The target is a bacterial peptidase S24. The site centers on an exposed β-strand, flanked by aromatic side chains and proline-rich loops, and the binder is a 91-residue miniprotein.

Target sequence: MTRHIDRIRLKNLARLVAEAGSVSELARRAAVSGSNLSHVRAGTPYASGSPRRMGDRLAAKIERAMGKPPGWMNEEHPVEHGPFPPGTGQPVLSWVRAGDWTEARELPANTERLHCPEPCGPGTFVLKVAGESMAPAFPEGDYIFVDPDVPAEHGSYVVVRRADDGAATFKQLVVENGRRYLKAANPAWPEPIVEAEADTAVCGVVVFQGRPTRAPR

Starting binder: MKVEVVAGYEYRIFGPDKLAAVLSLLDYFIELYAPDGPLSYPNPEELADLFRKDEFTETLLVPLDEDERLRVDMTKKDGVVDVTFELERLR

The two are predicted to dock like this:
């Protein structure tokens, strides 16, 4: 029989596994056995038949390792307001860096990363929408996931490299009578559609857009 | 019965495999909120049948435990899928 506190602890463990990136990484941070932590998560019984539960000592180790206050593992927690659930994932780039991005480039160790739904191409990167050219459909502050290996077609939302400064810009591709145009999604944008140059470099196609829908109150 | 929305995340999916993306997100949120498994798993064959349609609007409710469920609202239109995941607390 699972006690209420055991269920709360399992829910919180799953959140912290996601924050750490894996059971193995969480176990490393907490200085506990990865196999024991996996068994606790799964509820694997001991040889005696007793269910394997998270005890007070293990909960306290995990709390300290993850920078949570004492008792945190015993309480229900609302989902924190934020852009996306944490995890290992695809890098969030600046619009300047996105213009010449390749998967082979080294990134700083502290680069923000966001979970990318599958299928997620290995070169996929994330941008935070800036400015008003794609509002209201892509409001400033939304995240877009851009895959360089997806072919751009008519109607695709694309990130292209600007010829003048090499920075990335975000538009919708329109193909009409064999000619390529870059369209702002905002109907109030001053020049909402501009013909693309023949050598316009497409950095990638937007495959996902995401945002939180609720904030804590 | 009262329903409190605890958290919500909205995605728009433009990529070629819409069903795979929704199933991947569903697995992610189920693992996050119900690490010992939900009370009932969604039927992937029913979702596959749904996604074969050119357009649809559907709601999927995934009971996680006695107190919580995951609400999944899906709209497919013009080759784009909008999906919202909401963690709901009952009572």

At the start, the binder's first strand pairs with target residues Val207 to Thr213, while its first helix lies against the target's Pro117 and Glu118. All structures and binding effects here are computed, not measured, and may be mistaken. Each design adds mutations to the baseline, the best binder so far.

## Positions 14 and 89

What do F14S and R89Y do? The binder's loop residue Phe14 nestles among target residues Phe138, Tyr157 and Val206 to Gln209, and its strand residue Arg89 forms a salt bridge with target Glu76.

Predicted affinity is lower, so the baseline stays. Ser14 keeps the backbone hydrogen bond to target Val207 but loses the packing, while Tyr89 rests on Glu76 without pairing charges. Either loss could be responsible.

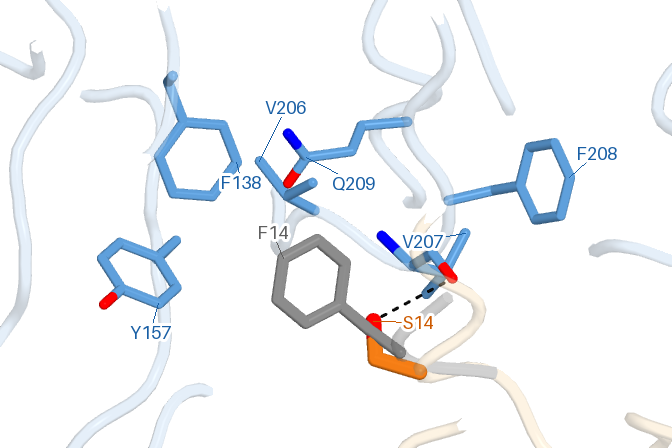
F14S beside target Phe138, Tyr157 and Phe208, with the old side chain gray, the new one orange and target residues blue. These views use one predicted model apiece and draw its polar contacts as dashes; the text follows the consensus of the predictions, so the two can differ.

## Two glycines

How about G8H with G15W? Both binder glycines make backbone hydrogen bonds, Gly8 from the first strand to target Thr213 and Gly15 from the following loop to target Val207.

The model sees about the same chance of binding, and neither mutation is kept. Trp15 adds packing against target Val150 and Val207, but His8 loses the bonds to Thr213. The effects may cancel.

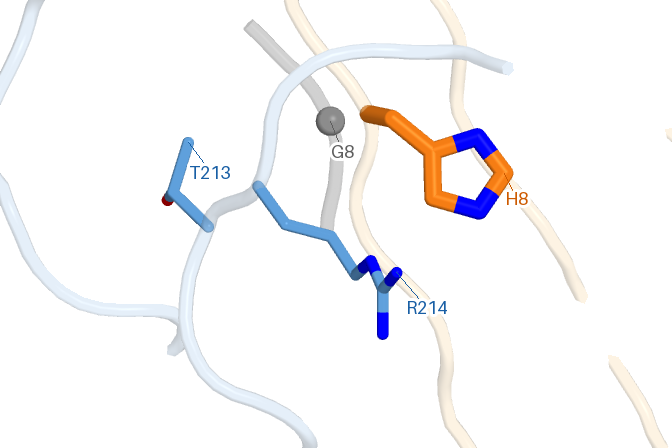
G8H near target Thr213 and Arg214.

## Three acidic side chains

What follows from V6E, P16D and N43D? Val6, on the binder's first strand, grazes target Pro78, while loop residues Pro16 and Asn43 have no stable contact.

This design is more likely to bind, by the model, and becomes the baseline. Glu6 only brushes target Ala215 and neither aspartate engages the target, so contacts do not explain the gain.

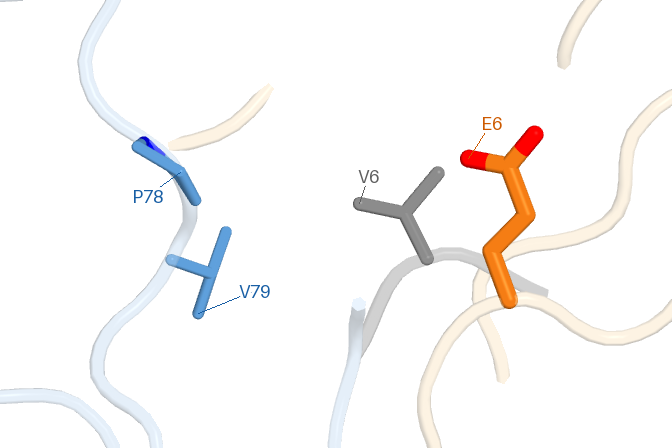
V6E near target Pro78 and Val79.

## A tryptophan and two lysines

Do Y11W, A20K and L39K change anything? The binder's strand residue Tyr11 leans on target Phe84, its helical Ala20 skims target Glu118 and Pro119, and its loop residue Leu39 makes no lasting contact.

Predicted affinity rises, and all three carry forward. Trp11 reaches target Phe84, Pro117, Phe145 and Phe208, Lys20 lies against Glu118 and Pro119, and Lys39 stays free. The larger ring probably fills a hydrophobic hollow, and lysine may suit its acidic neighbor, though their contributions cannot be separated.

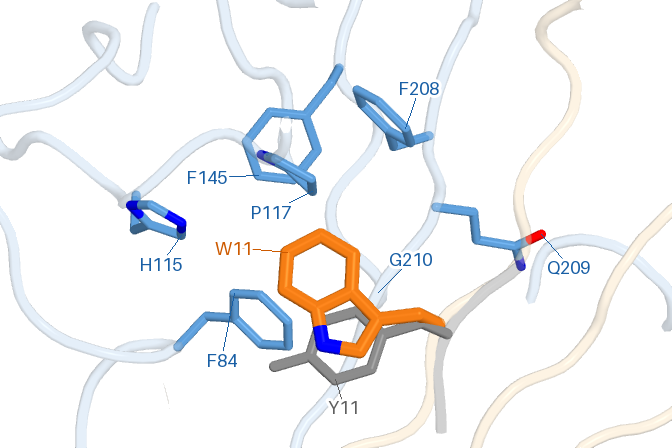
Y11W among target Phe84, Pro117, Phe145 and Phe208.

## The helix face

What if the binder's helix takes L25A and F29I? Leu25 sits on target Pro117, and Phe29 on target Pro85.

Binding becomes less likely in the model, and both are dropped. Ala25 still meets Pro117, but Ile29 loses Pro85. Smaller side chains probably cover these prolines less well.

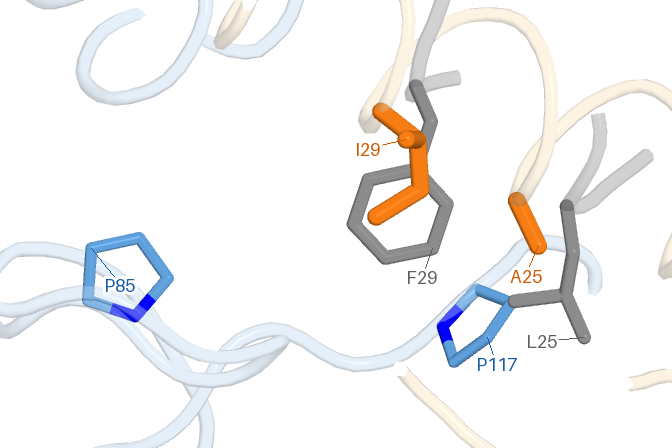
L25A and F29I with target Pro85 and Pro117.

## Positions 11, 36 and 68

How do W11Y, D36E and E68Y fare? The binder's Trp11 occupies the hollow by target Phe145, its loop residue Asp36 grazes target Leu10, Arg41 and Ala42, and its strand residue Glu68 pairs with target Lys11.

The design has lower predicted affinity and is set aside. Tyr11 makes only glancing contacts, Glu36 brushes target Arg7, and Tyr68 loses the salt bridge. This fits a preference for tryptophan at 11 without isolating it.

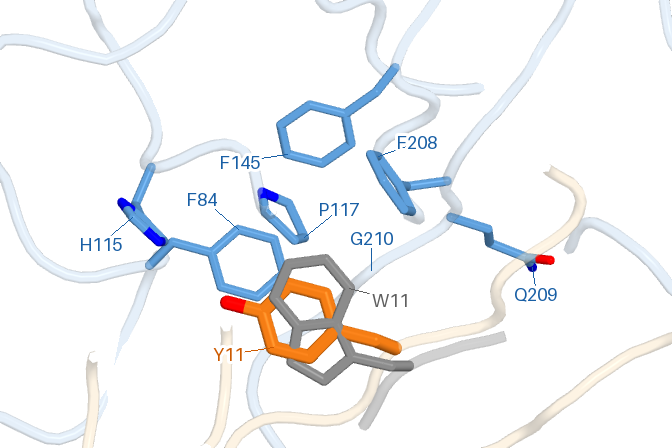
W11Y among target Phe84, Pro117, Phe145 and Phe208.

## Two glutamates

What comes of F14E and D65E? The binder's Phe14 fills the pocket by target Phe138 and Tyr157, while Asp65, on its second strand, just reaches target Arg7.

The model finds binding far less likely, so the baseline holds. No reliable pose emerges, but burying a charge in a hydrophobic pocket is a plausible cause.

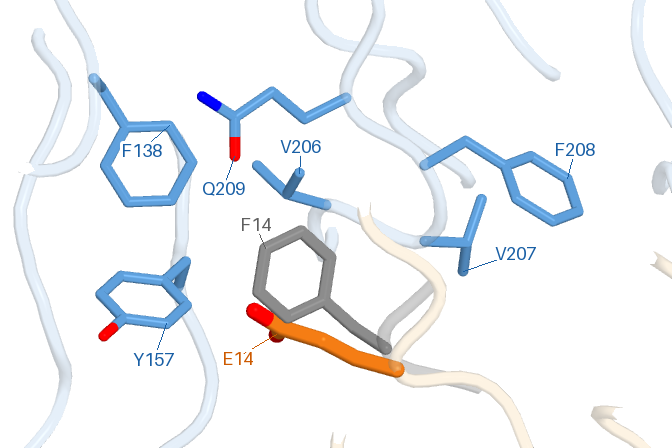
F14E laid onto the baseline pose, beside target Phe138, Tyr157 and Phe208.

## Positions 7, 21 and 29

Where do A7Y, A21H and F29L lead? The binder's strand residue Ala7 touches target Val79. On its helix, Ala21 meets target Phe208 and bonds to the Glu118 backbone, and Phe29 covers target Pro85.

Predicted affinity falls sharply, and none is kept. The binder shifts, with His21 against target Pro119 and Phe208, Tyr7 skimming target Gly82 and Pro83, and Leu29 out of contact. Histidine may be too bulky for this spot.

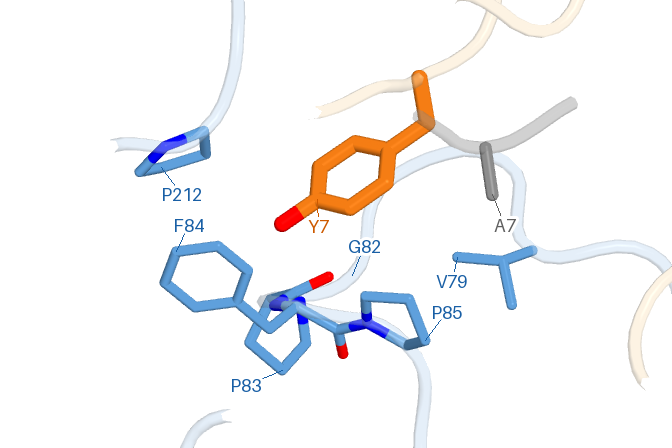
A7Y near target Val79, Gly82 and Pro83.

## Positions 20 and 43

What happens when K20A and D43N restore two starting residues? The binder's Lys20 lies along target Glu118 and Pro119, while its Asp43 has no regular partner.

Modelled affinity is much lower, so both reversions are discarded. Ala20 hardly reaches Glu118, Asn43 remains free, and binder Trp11 trades target Phe145 and Phe208 for Pro83. Lysine may help seat the binder, although position 43 could also matter.

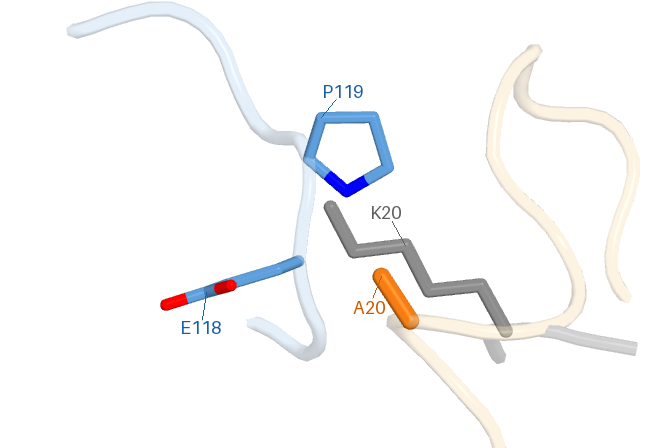
K20A beside target Glu118 and Pro119.

## Positions 25, 36 and 68

What is the effect of L25P, D36N and E68A? The binder's Leu25 rests on target Pro117, its Asp36 lightly touches the target's Leu10, Arg41 and Ala42, and its Glu68 bridges to target Lys11.

This design is far less likely to bind, by the model, and is dropped. In a shifted pose, Pro25 meets target Pro83 and Pro117, Asn36 meets Ala42, and the salt bridge disappears. Proline, lacking a backbone NH, may distort the helix.

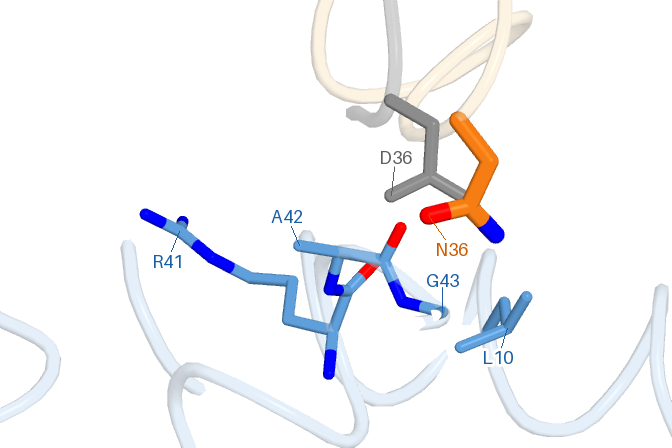
D36N near target Leu10, Arg41 and Ala42.

## Two aromatic swaps

How does the binder respond to F14Y and S24F? Its Phe14 sits in the target's Phe138 pocket, and its helical Ser24 hydrogen-bonds to the backbone of target Glu118.

Predicted affinity drops steeply, leaving the baseline unchanged. With no dependable pose, the cause is uncertain. Tyrosine's hydroxyl may not fit the pocket, or Phe24 may crowd the target while giving up serine's bond.

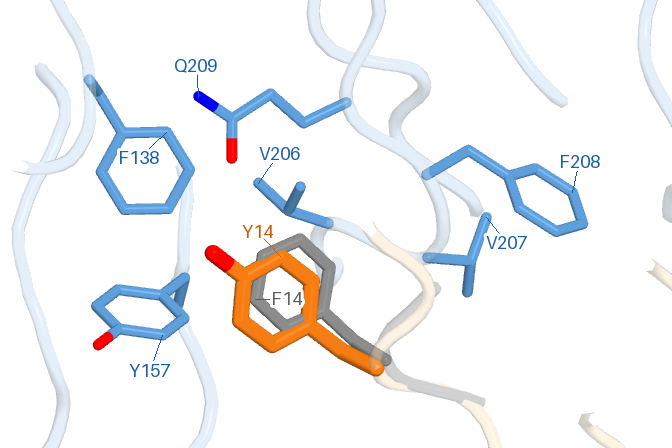
F14Y laid onto the baseline pose, beside target Phe138, Tyr157 and Phe208.

## Positions 15 and 61

What about G15T and L61Y? The binder's Gly15 now only grazes target Val207, and Leu61, on its second strand, has no persistent contact.

Higher predicted affinity makes this the new baseline. The pose shifts, and Thr15 fits against target Pro119, Val207 and Phe208, while Tyr61 stays off the interface. Threonine's added packing is the more visible explanation, but it is not tested alone.

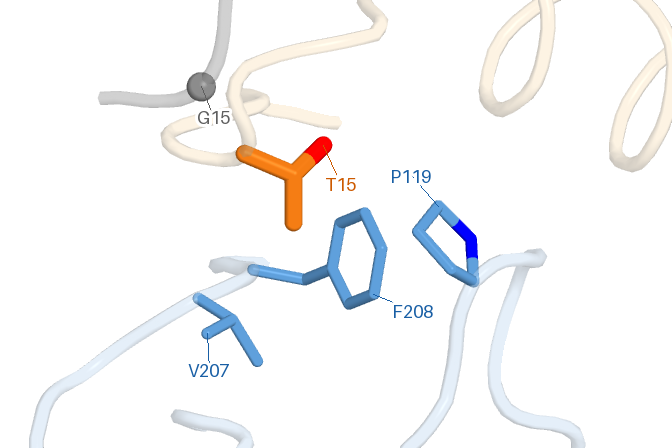
G15T with target Pro119, Val207 and Phe208.

## Positions 14, 65 and 87

Do F14A, D65T and L87I matter? The binder's Phe14 still fills its pocket, while its strand residues Asp65 and Leu87 make no stable contact.

By the model, binding is much less likely, and the design is set aside. Ala14 keeps only the backbone bond to target Val207, the binder moves, and the other two positions remain free. An emptied pocket is the likely reason.

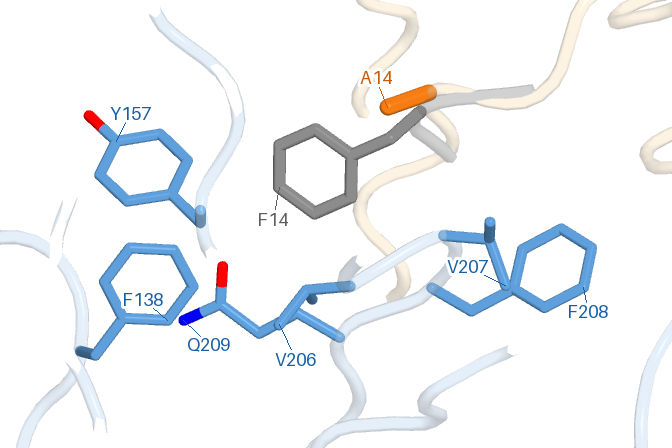
F14A beside target Phe138, Tyr157 and Phe208.

## Three aliphatic side chains

What do E10I, T15I and A21L bring? The binder's strand residue Glu10 touches target Thr213 and holds target Arg211 through a backbone bond and a salt bridge. Its Thr15 meets target Pro119, Val207 and Phe208, and its Ala21 also touches Phe208.

Computed affinity is far lower, so none carries forward. There is no trustworthy pose to inspect, though larger side chains at 15 and 21 could compete for room around Phe208.

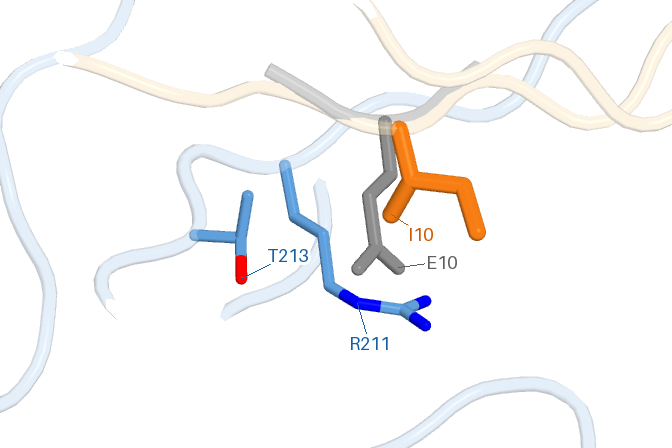
E10I laid onto the baseline pose, near target Arg211 and Thr213.

## Along the first strand

How do E6D and E10Y compare? The binder's Glu6 has no steady partner, and its Glu10 still pairs with target Arg211.

The model rates binding as more likely, and both join the baseline. Tyr10 keeps the backbone bond and lies against Arg211, while Asp6 brushes target Lys11 and Ala14. The salt bridge appears dispensable, perhaps because an aromatic ring also suits arginine's flat, charged group.

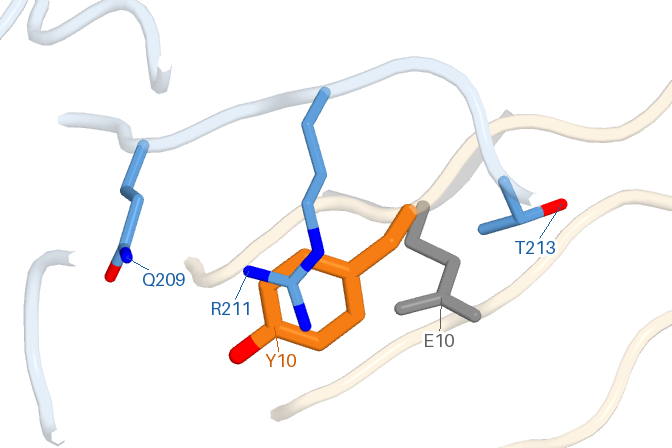
E10Y with target Gln209, Arg211 and Thr213.

## Positions 6 and 21

What results from D6Q and A21L? The binder's Asp6 skims target Lys11 and Ala14, and its Ala21 touches target Phe208 and bonds to the Glu118 backbone.

Predicted affinity is much lower, and the baseline stands. Gln6 grazes target Arg217. Leu21 contacts target Pro117 to Pro119 and Phe208, but the pose shifts, its backbone bond goes, and binder Thr15 loses packing. Leucine probably wedges apart a close fit.

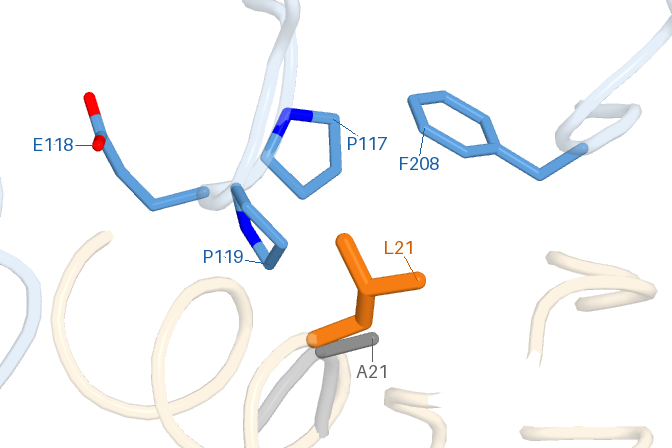
A21L with target Pro117, Glu118, Pro119 and Phe208, the old binder laid onto the new pose.

## What the target wants

The best design carries V6D, E10Y, Y11W, G15T, P16D, A20K, L39K, N43D and L61Y. Its predicted affinity is far higher than the starting binder's, and its interface is modelled with confidence.

Final binder: MKVEVDAGYYWRIFTDDKLKAVLSLLDYFIELYAPDGPKSYPDPEELADLFRKDEFTETLYVPLDEDERLRVDMTKKDGVVDVTFELERLR

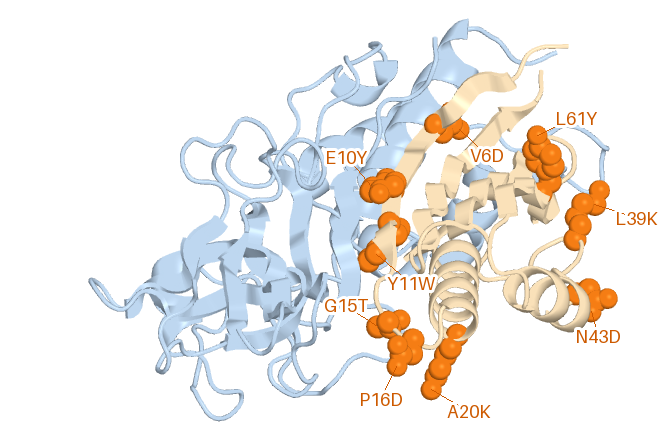
The final complex, with the target pale blue, the binder pale orange and side chains that differ from the start as orange spheres.

The predictions favor a binder whose residues 8 to 14 pair with the backbone of the target's exposed strand. On the binder, they favor phenylalanine at 14 for the hydrophobic pocket, tryptophan at 11 for the aromatic hollow, tyrosine at 10 against target Arg211, and threonine at 15. Along its helix, they favor lysine at 20, small residues at 21 and 24, and Leu25 and Phe29 to cover the target's prolines.

Because mutations come in groups, the recurring patterns are the firmest guide. The predictions argue most consistently against replacing Phe14 or enlarging Ala21, and more tentatively against trimming the helix's hydrophobic face or putting a proline in it.